Antibody Fv design against a phage tail protein

The target is a phage tail protein from Enterobacterales, possibly a single domain of it. Its site consists mostly of loops, with a few strand residues, and offers both exposed backbone and nonpolar side chains.

Target sequence: MANFGIQTWSASRTPNNTGLVRILILGSVYLSKDQVSGAWSYAVPSGYKVAAMQSPVMGAELSSARRKITTTTTGVSLSNAGSDYSTGTFTAAEGWLIVYLVKQ

Starting Fv: VH: EVQLVQSGAEVKKPGSSVKVSCKASGGSFINSAISWVRQAPGQGLEWMGVIFLLLDTTNYAQKFQGRVTITADESTSTAYMELSSLRSEDTAVYYCARSNFARTSLESWGQGTLVTVSS VL: NFMLTQPHSVSESPGKTVTISCTRSSGNIGYFDVQWYQQRPGSAPTTVIYENTKRPSGVPDRFSGSIDSSSNSASLTISGLKTEDEADYYCQSIDNTGRRFVFGGGTKLTVL

This is the structural model for those sequences.
Amino acid sequence: MANFGIQTWSASRTPNNTGLVRILILGSVYLSKDQVSGAWSYAVPSGYKVAAMQSPVMGAELSSARRKITTTTTGVSLSNAGSDYSTGTFTAAEGWLIVYLVKQ
Amino acid sequence: EVQLVQSGAEVKKPGSSVKVSCKASGGSFINSAISWVRQAPGQGLEWMGVIFLLLDTTNYAQKFQGRVTITADESTSTAYMELSSLRSEDTAVYYCARSNFARTSLESWGQGTLVTVSS
Amino acid sequence: NFMLTQPHSVSESPGKTVTISCTRSSGNIGYFDVQWYQQRPGSAPTTVIYENTKRPSGVPDRFSGSIDSSSNSASLTISGLKTEDEADYYCQSIDNTGRRFVFGGGTKLTVL
Repeated sequence: MANFGIQTWSASRTPNNTGLVRILILGSVYLSKDQVSGAWSYAVPSGYKVAAMQSPVMGAELSSARRKITTTTTGVSLSNAGSDYSTGTFTAAEGWLIVYLVKQ
Repeated sequence: EVQLVQSGAEVKKPGSSVKVSCKASGGSFINSAISWVRQAPGQGLEWMGVIFLLLDTTNYAQKFQGRVTITADESTSTAYMELSSLRSEDTAVYYCARSNFARTSLESWGQGTLVTVSS
Repeated sequence: NFMLTQPHSVSESPGKTVTISCTRSSGNIGYFDVQWYQQRPGSAPTTVIYENTKRPSGVPDRFSGSIDSSSNSASLTISGLKTEDEADYYCQSIDNTGRRFVFGGGTKLTVL
């Protein structure tokens, strides 16, 4: 598992010549195709909360499995979504799970 | 490998303050979280708080909120723990311990600093 | 009131196996990494297990960590006990907010 403790940046939506929103990555986790379980916890600085997103690899095959990604107060967990298509459920594609901090 | 070297033993009177230093060498100080953990004679480990260097923010154990201040000086790669309004119950060995940013494991430990509080 | 509960002491003979438990009082232990530290008298703690099951370089493979979701506990297992394993052992995790580190009360291992 790659472990990032460095600062990164990303663009934020702004009207004109905008400032950059600083995003601090806690970690990136490789997810296998069909993976529907896992939990990753982090030490969370005061004033911040955890968020996560997937980044499937280019050309990832369709998976018949589905995963639910749940952010917790300390990190992120995966569970089997089955036939749940509600918000927070996804095709269990190969890729990366990016876990980061958001200022509260 | 990161090494942590702490300041020497101190004898303090009740009501005073103590400030213990923890100098890091090796590794990346800015990407560290430095915890302070104490151990009273014959007792277990008690976590006091952590500073996240990258964000210059602290989390404190509720028990020590208001009495403990954890700071760091990046230019000297040194963290500090100051405990105020000392009482005899604060007699303990005080350790600093380092984790990588946002990890929960304390991978490197200082040698400990004995603080004795007596009248 | 969050706690990690360990037995106060355990003992076993050289060559045997001992297991030290660490029970989490709230929150699913599977969501919170558990570390194990060894502390010999007069010394700073050292890590023997991190992230539930992983050994740092230099820690013998007779040290192992495990998680049991049904009892909401972690375990440190030491096989092939040696007299040098006599020490205090602490589990450690984070609380349900992720903001505070918490140690178990510690377990004194005696090797007789």

Numbering is sequential along each chain, with no antibody scheme. Binder residues are marked heavy or light, and all others belong to the target. Every structure and binding effect here is a computed estimate, and none has been measured.

At the start, heavy A102, light G98 and light D33 hydrogen-bond with A43, V44 and S41 respectively, while heavy N59 bonds to V44 and S46. Heavy F52 and L55 rest against P45, and heavy F101 covers L24 and L26.

Step 1 is heavy L54→H in CDR-H2, and the variant is predicted to bind about as strongly as the starting design, which remains the running best. Leucine lies against L24, whereas histidine only grazes I6 and W9. Heavy F101 also loses L24. These two contacts with L24 therefore seem to contribute little.

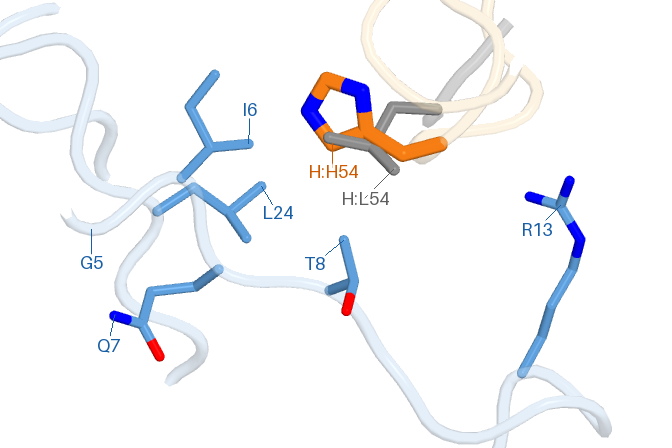
Heavy L54→H near I6, Q7 and L24, with the old side chain gray, the new one orange and target residues blue. Here and below, any dashes link polar atoms that lie close in one sampled model; some don't hold up in repeat predictions, and the text doesn't count them.

Step 2 pairs heavy A102→M in CDR-H3 with light G98→Q in CDR-L3, and appears to impair predicted binding severely. The original residues make backbone-to-backbone hydrogen bonds with A43 and V44, and the variant cannot be placed reliably. Long side chains may keep the backbones apart, though neither substitution is tested alone. Both are dropped.

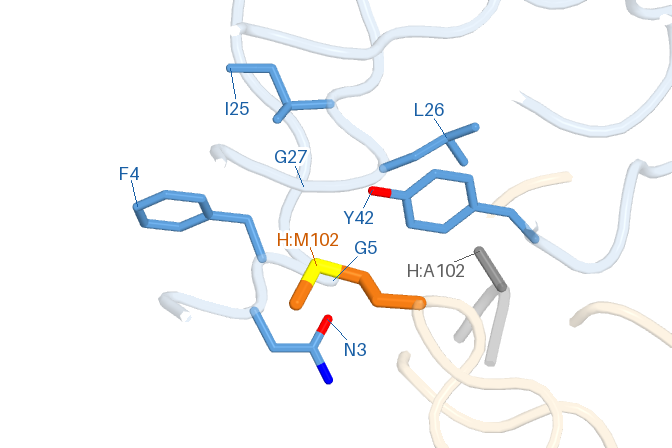
Heavy A102→M, overlaid on the earlier pose, near F4, L26 and Y42.

Step 3, light R99→S in CDR-L3, is computed to be roughly neutral for binding and is not kept. Arginine bonds to the backbone of V44 and Y48 and lies along V44 and S46. Serine hardly reaches V44, and light Y31 loses S77. The contacts do not explain why this costs so little.

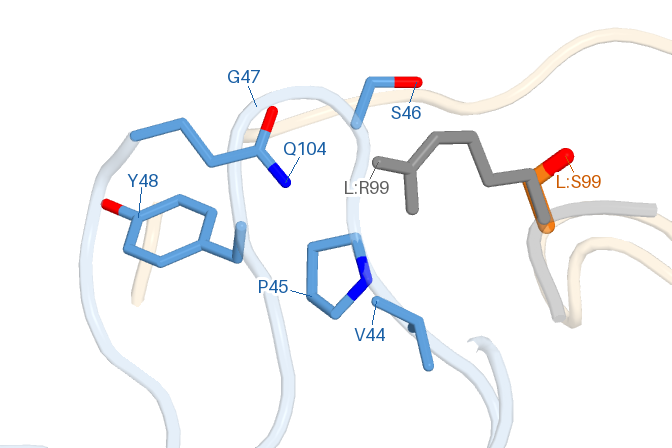
Light R99→S beside the target stretch from V44 to Y48.

In step 4, modelling heavy N31→S with heavy F52→M suggests poorer binding, so the running best stands. Heavy N31 in CDR-H1 has no steady contact, while heavy F52 in CDR-H2 sits on A43 and P45. The variant has no dependable pose. Aromatic rings stack well on proline, so losing the ring is a plausible but unisolated cause.

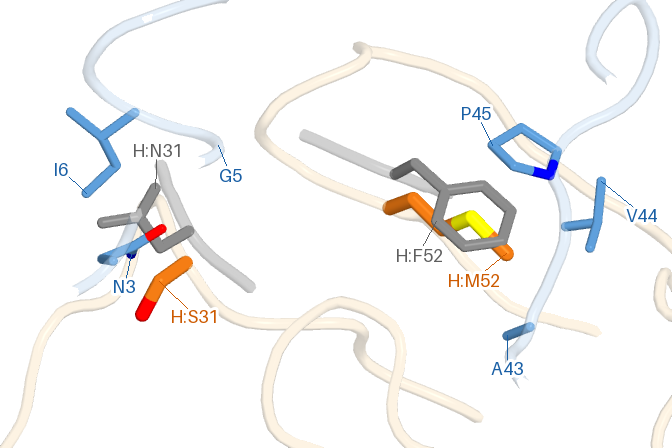
Heavy F52→M and N31→S with I6, A43 and P45.

The step 5 mutant, heavy L54→I, is expected to bind much as the running best does and is set aside. Isoleucine gives up the leucine's contact with L24 without finding another, and light R99 stops packing against V44. As with histidine, the result suggests that this position is peripheral.

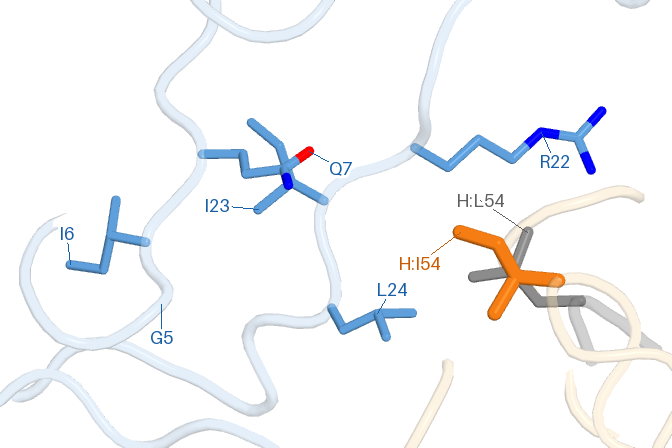
Heavy L54→I near I6, I23 and L24.

Step 6 makes light I94→S in CDR-L3, a variant predicted to associate far less readily than the running best. Isoleucine leans on T74, and with serine the binding geometry becomes uncertain. A small polar group probably cannot supply the nonpolar bulk that supports the interface or the loop itself. Isoleucine stays.

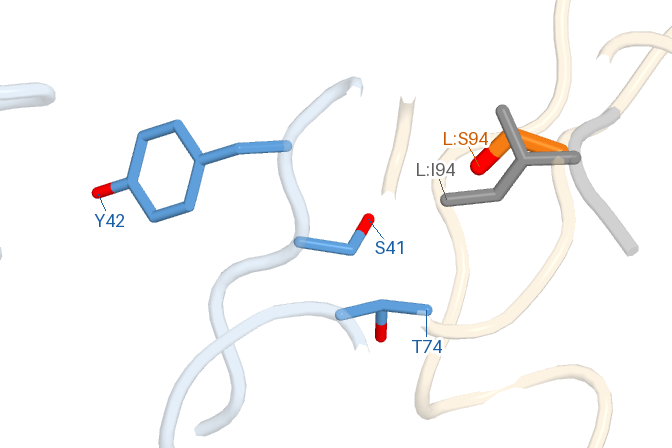
Light I94→S, overlaid on the earlier pose, near S41, Y42 and T74.

Step 7 is heavy A102→G, which is predicted to bind more strongly and becomes the running best. The backbone bond with A43 survives, and heavy F101 gains contact with the target's L101. Light Y31, I94 and R99 lose their packing against S77, T74 and V44 respectively. Removing the methyl group may let CDR-H3 settle more comfortably against the target, outweighing those losses.

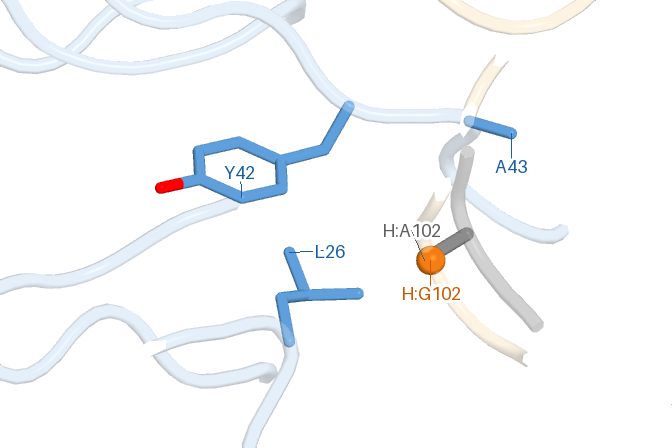
Heavy A102→G with L26, Y42 and A43.

Step 8, light N96→D in CDR-L3, appears to improve computed binding and is carried forward. Both residues make a backbone hydrogen bond with T73, and light R99 regains its packing against V44. Aspartate adds negative charge with little change in shape and might steady the loop, but the contacts leave the reason open.

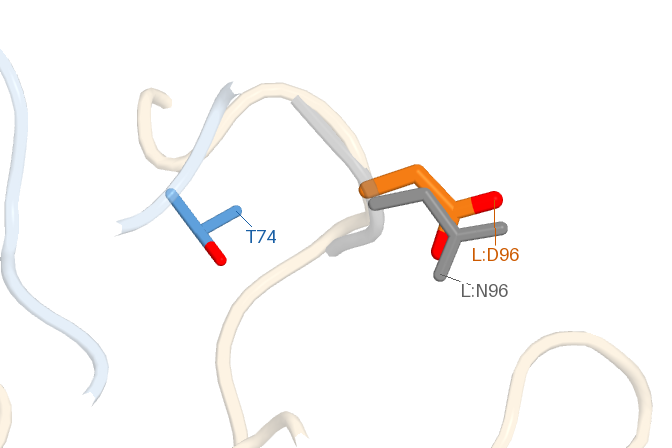
Light N96→D beside T74.

Step 9 combines heavy T58→P in CDR-H2 with light D95→Y in CDR-L3, and the predicted effect on binding is destabilizing. Proline trades the threonine's backbone bond with S46 for a faint touch, and tyrosine loses the aspartate's marginal contact with T74. Heavy T57 also leaves P45 and S46, and light I94 loses a contact it now has with A43. Proline restricts the backbone and lacks an amide hydrogen, so it may distort CDR-H2, although tyrosine could also be responsible. Neither is kept.

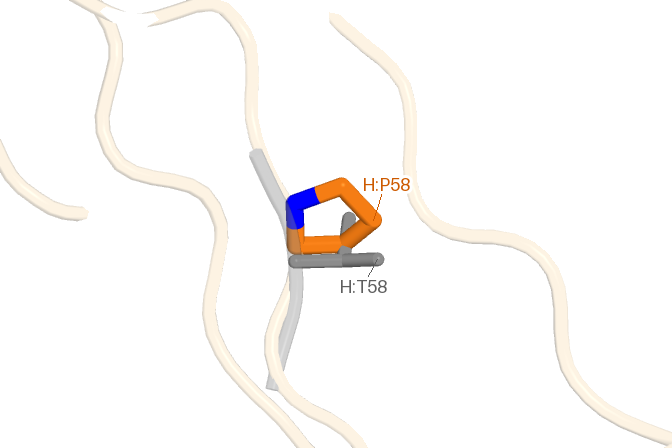
Heavy T58→P, with no target residue close enough to be drawn.

In step 10, modelling heavy F52→Y with heavy G102→S suggests much poorer binding, and the pair is dropped. Tyrosine still covers A43 and P45, and serine keeps the A43 bond while adding contact with L26. However, heavy T58 loses its S46 bond, heavy N59 leaves P45, and light I94 shifts from A43 to T74. Either added hydroxyl might crowd this largely nonpolar patch or be costly to bury.

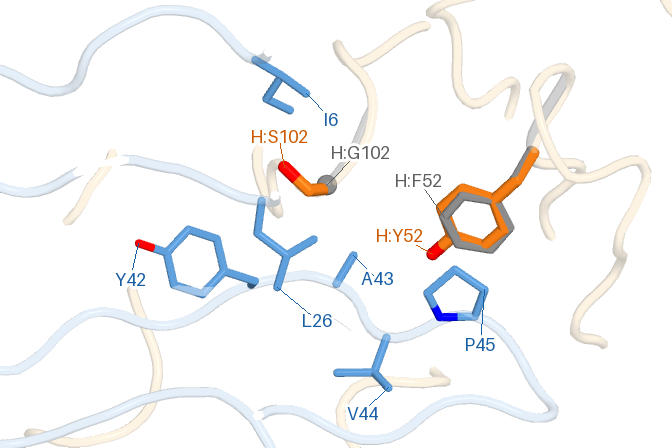
Heavy F52→Y and G102→S near L26, A43 and P45, with the old binder overlaid on the new pose.

The step 11 mutant, light I94→L, is expected to bind far less tightly than the running best and is discarded. Isoleucine rests on A43, while leucine only skims S41, Y42 and A43. Light Y31 gains a backbone bond with S41, and heavy T58 loses its bond with S46. The two side chains are isomers, so shape seems to matter as well as hydrophobicity.

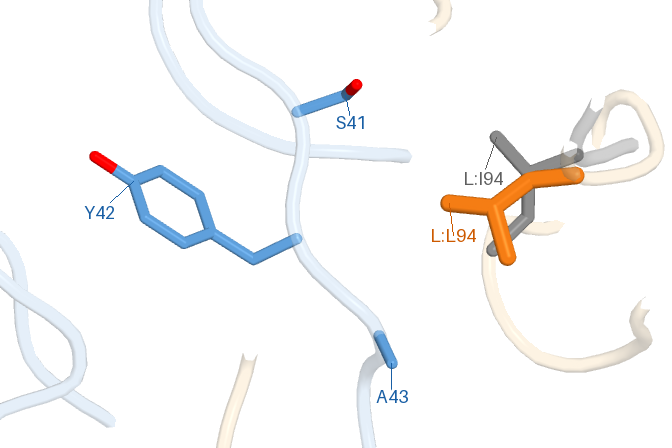
Light I94→L with S41, Y42 and A43.

Step 12 makes light I94→T, a variant predicted to associate much less readily than the running best. The model with isoleucine against A43 gives way to one with no trustworthy placement. Threonine shares the beta branch but is smaller and polar, which suggests that branching alone is insufficient. Isoleucine is retained.

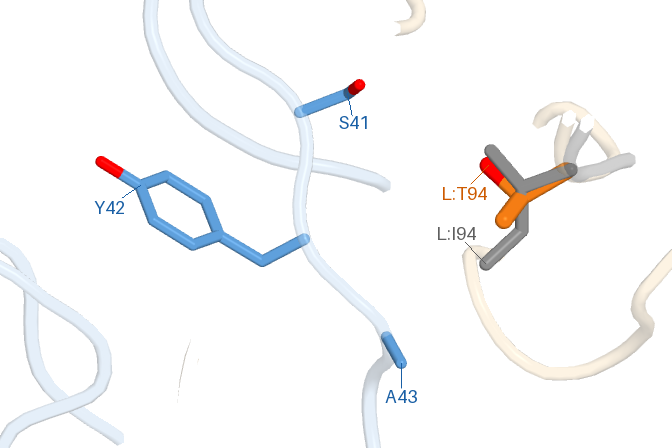
Light I94→T, overlaid on the earlier pose, near S41, Y42 and A43.

Step 13 joins heavy T57→V in CDR-H2 with heavy R103→A in CDR-H3, and the variant is predicted to bind more strongly, becoming the running best. Valine covers P45 and S46 as threonine does. Arginine only brushes Y42 and A43, and alanine brushes just A43. Light Y31 regains S77 and light I94 moves from A43 to T74, while heavy T58 loses its S46 bond and heavy T104 leaves A43. A less polar partner for P45 could help, as could removing a long, little-used charged side chain, but the effects cannot be separated.

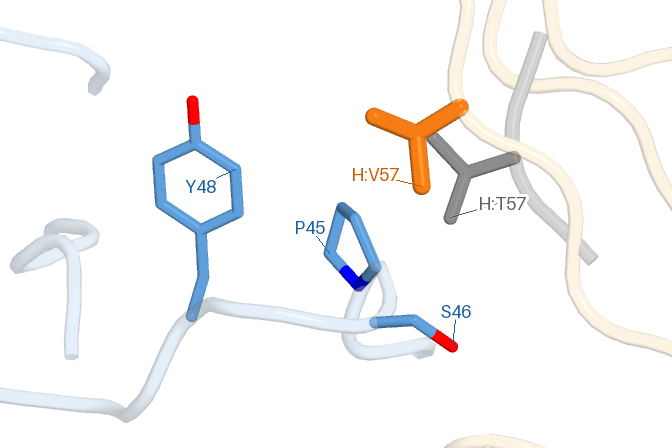
Heavy T57→V near P45, S46 and Y48.

Step 14, light K54→V in CDR-L2 with light R99→L, appears to impair predicted binding greatly and is not kept. Valine loses the lysine's slight contact with A2. Leucine retains S46 but gives up the arginine's packing against V44 and its bond to the Y48 backbone, and heavy N59 loses a hydrogen bond to S46. Since serine is tolerated in step 3, losing arginine is an incomplete explanation. Leucine may suit the polar backbone poorly, or the valine or the changed background may matter.

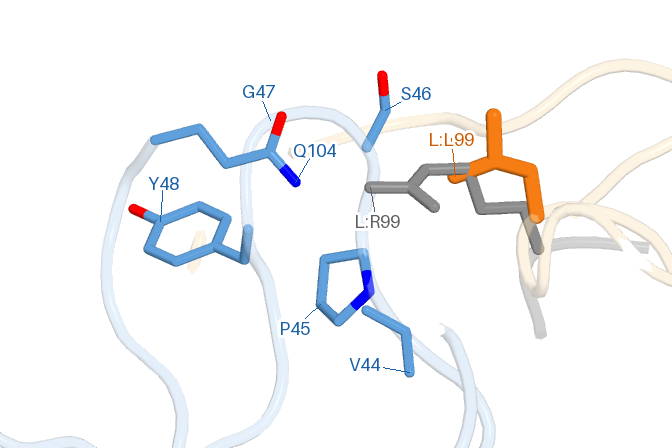
Light R99→L beside V44, S46 and Y48.

Step 15, light D33→K in CDR-L1, is computed to destabilize binding, so the running best stands. The backbone hydrogen bond with S41 is present before and after. The charge reversal or added length may be unfavorable, but the contacts show no cause.

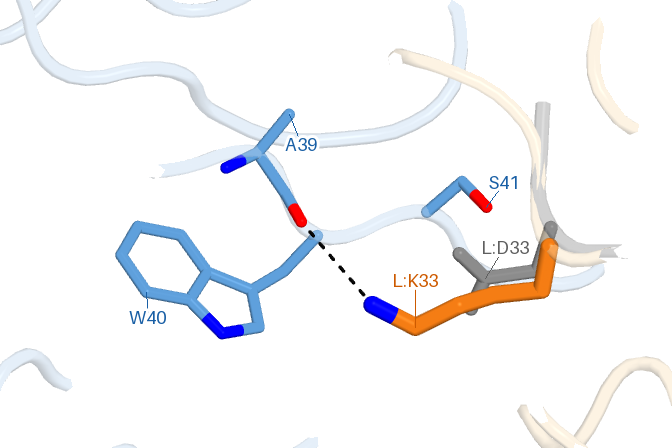
Light D33→K near A39, W40 and S41.

The best design overall comes from step 13 and carries heavy T57→V, A102→G and R103→A with light N96→D. It is predicted to bind far better than the start, with moderate confidence in the modelled interface.

Final Fv: VH: EVQLVQSGAEVKKPGSSVKVSCKASGGSFINSAISWVRQAPGQGLEWMGVIFLLLDVTNYAQKFQGRVTITADESTSTAYMELSSLRSEDTAVYYCARSNFGATSLESWGQGTLVTVSS VL: NFMLTQPHSVSESPGKTVTISCTRSSGNIGYFDVQWYQQRPGSAPTTVIYENTKRPSGVPDRFSGSIDSSSNSASLTISGLKTEDEADYYCQSIDDTGRRFVFGGGTKLTVL

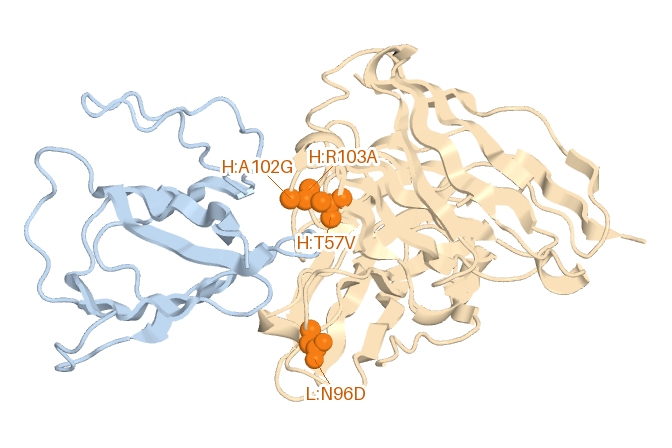
The final complex, with the target pale blue, the binder pale orange and side chains that differ from the start as orange spheres.

The predictions favor a binder that hydrogen-bonds along the target from S41 to S46, through light D33 and G98 and heavy G102 and N59, with nonpolar packing alongside. Heavy F52, L55, V57 and F101 gather around P45, and heavy F101 also reaches the target's L26 and L101. Single substitutions support glycine at heavy 102, isoleucine at light 94, aspartate at light 96 and aspartate over lysine at light 33. Valine at heavy 57 and alanine at heavy 103 are favored as a pair. Heavy 54 tolerates histidine or isoleucine, and light 99 tolerates serine, at least in the starting design.

The predictions most clearly disfavor serine, threonine or leucine at light 94. Paired substitutions also argue, less directly, against larger side chains at heavy 102 and light 98, replacing heavy F52, proline at heavy 58 with tyrosine at light 95, and leucine at light 99 with valine at light 54.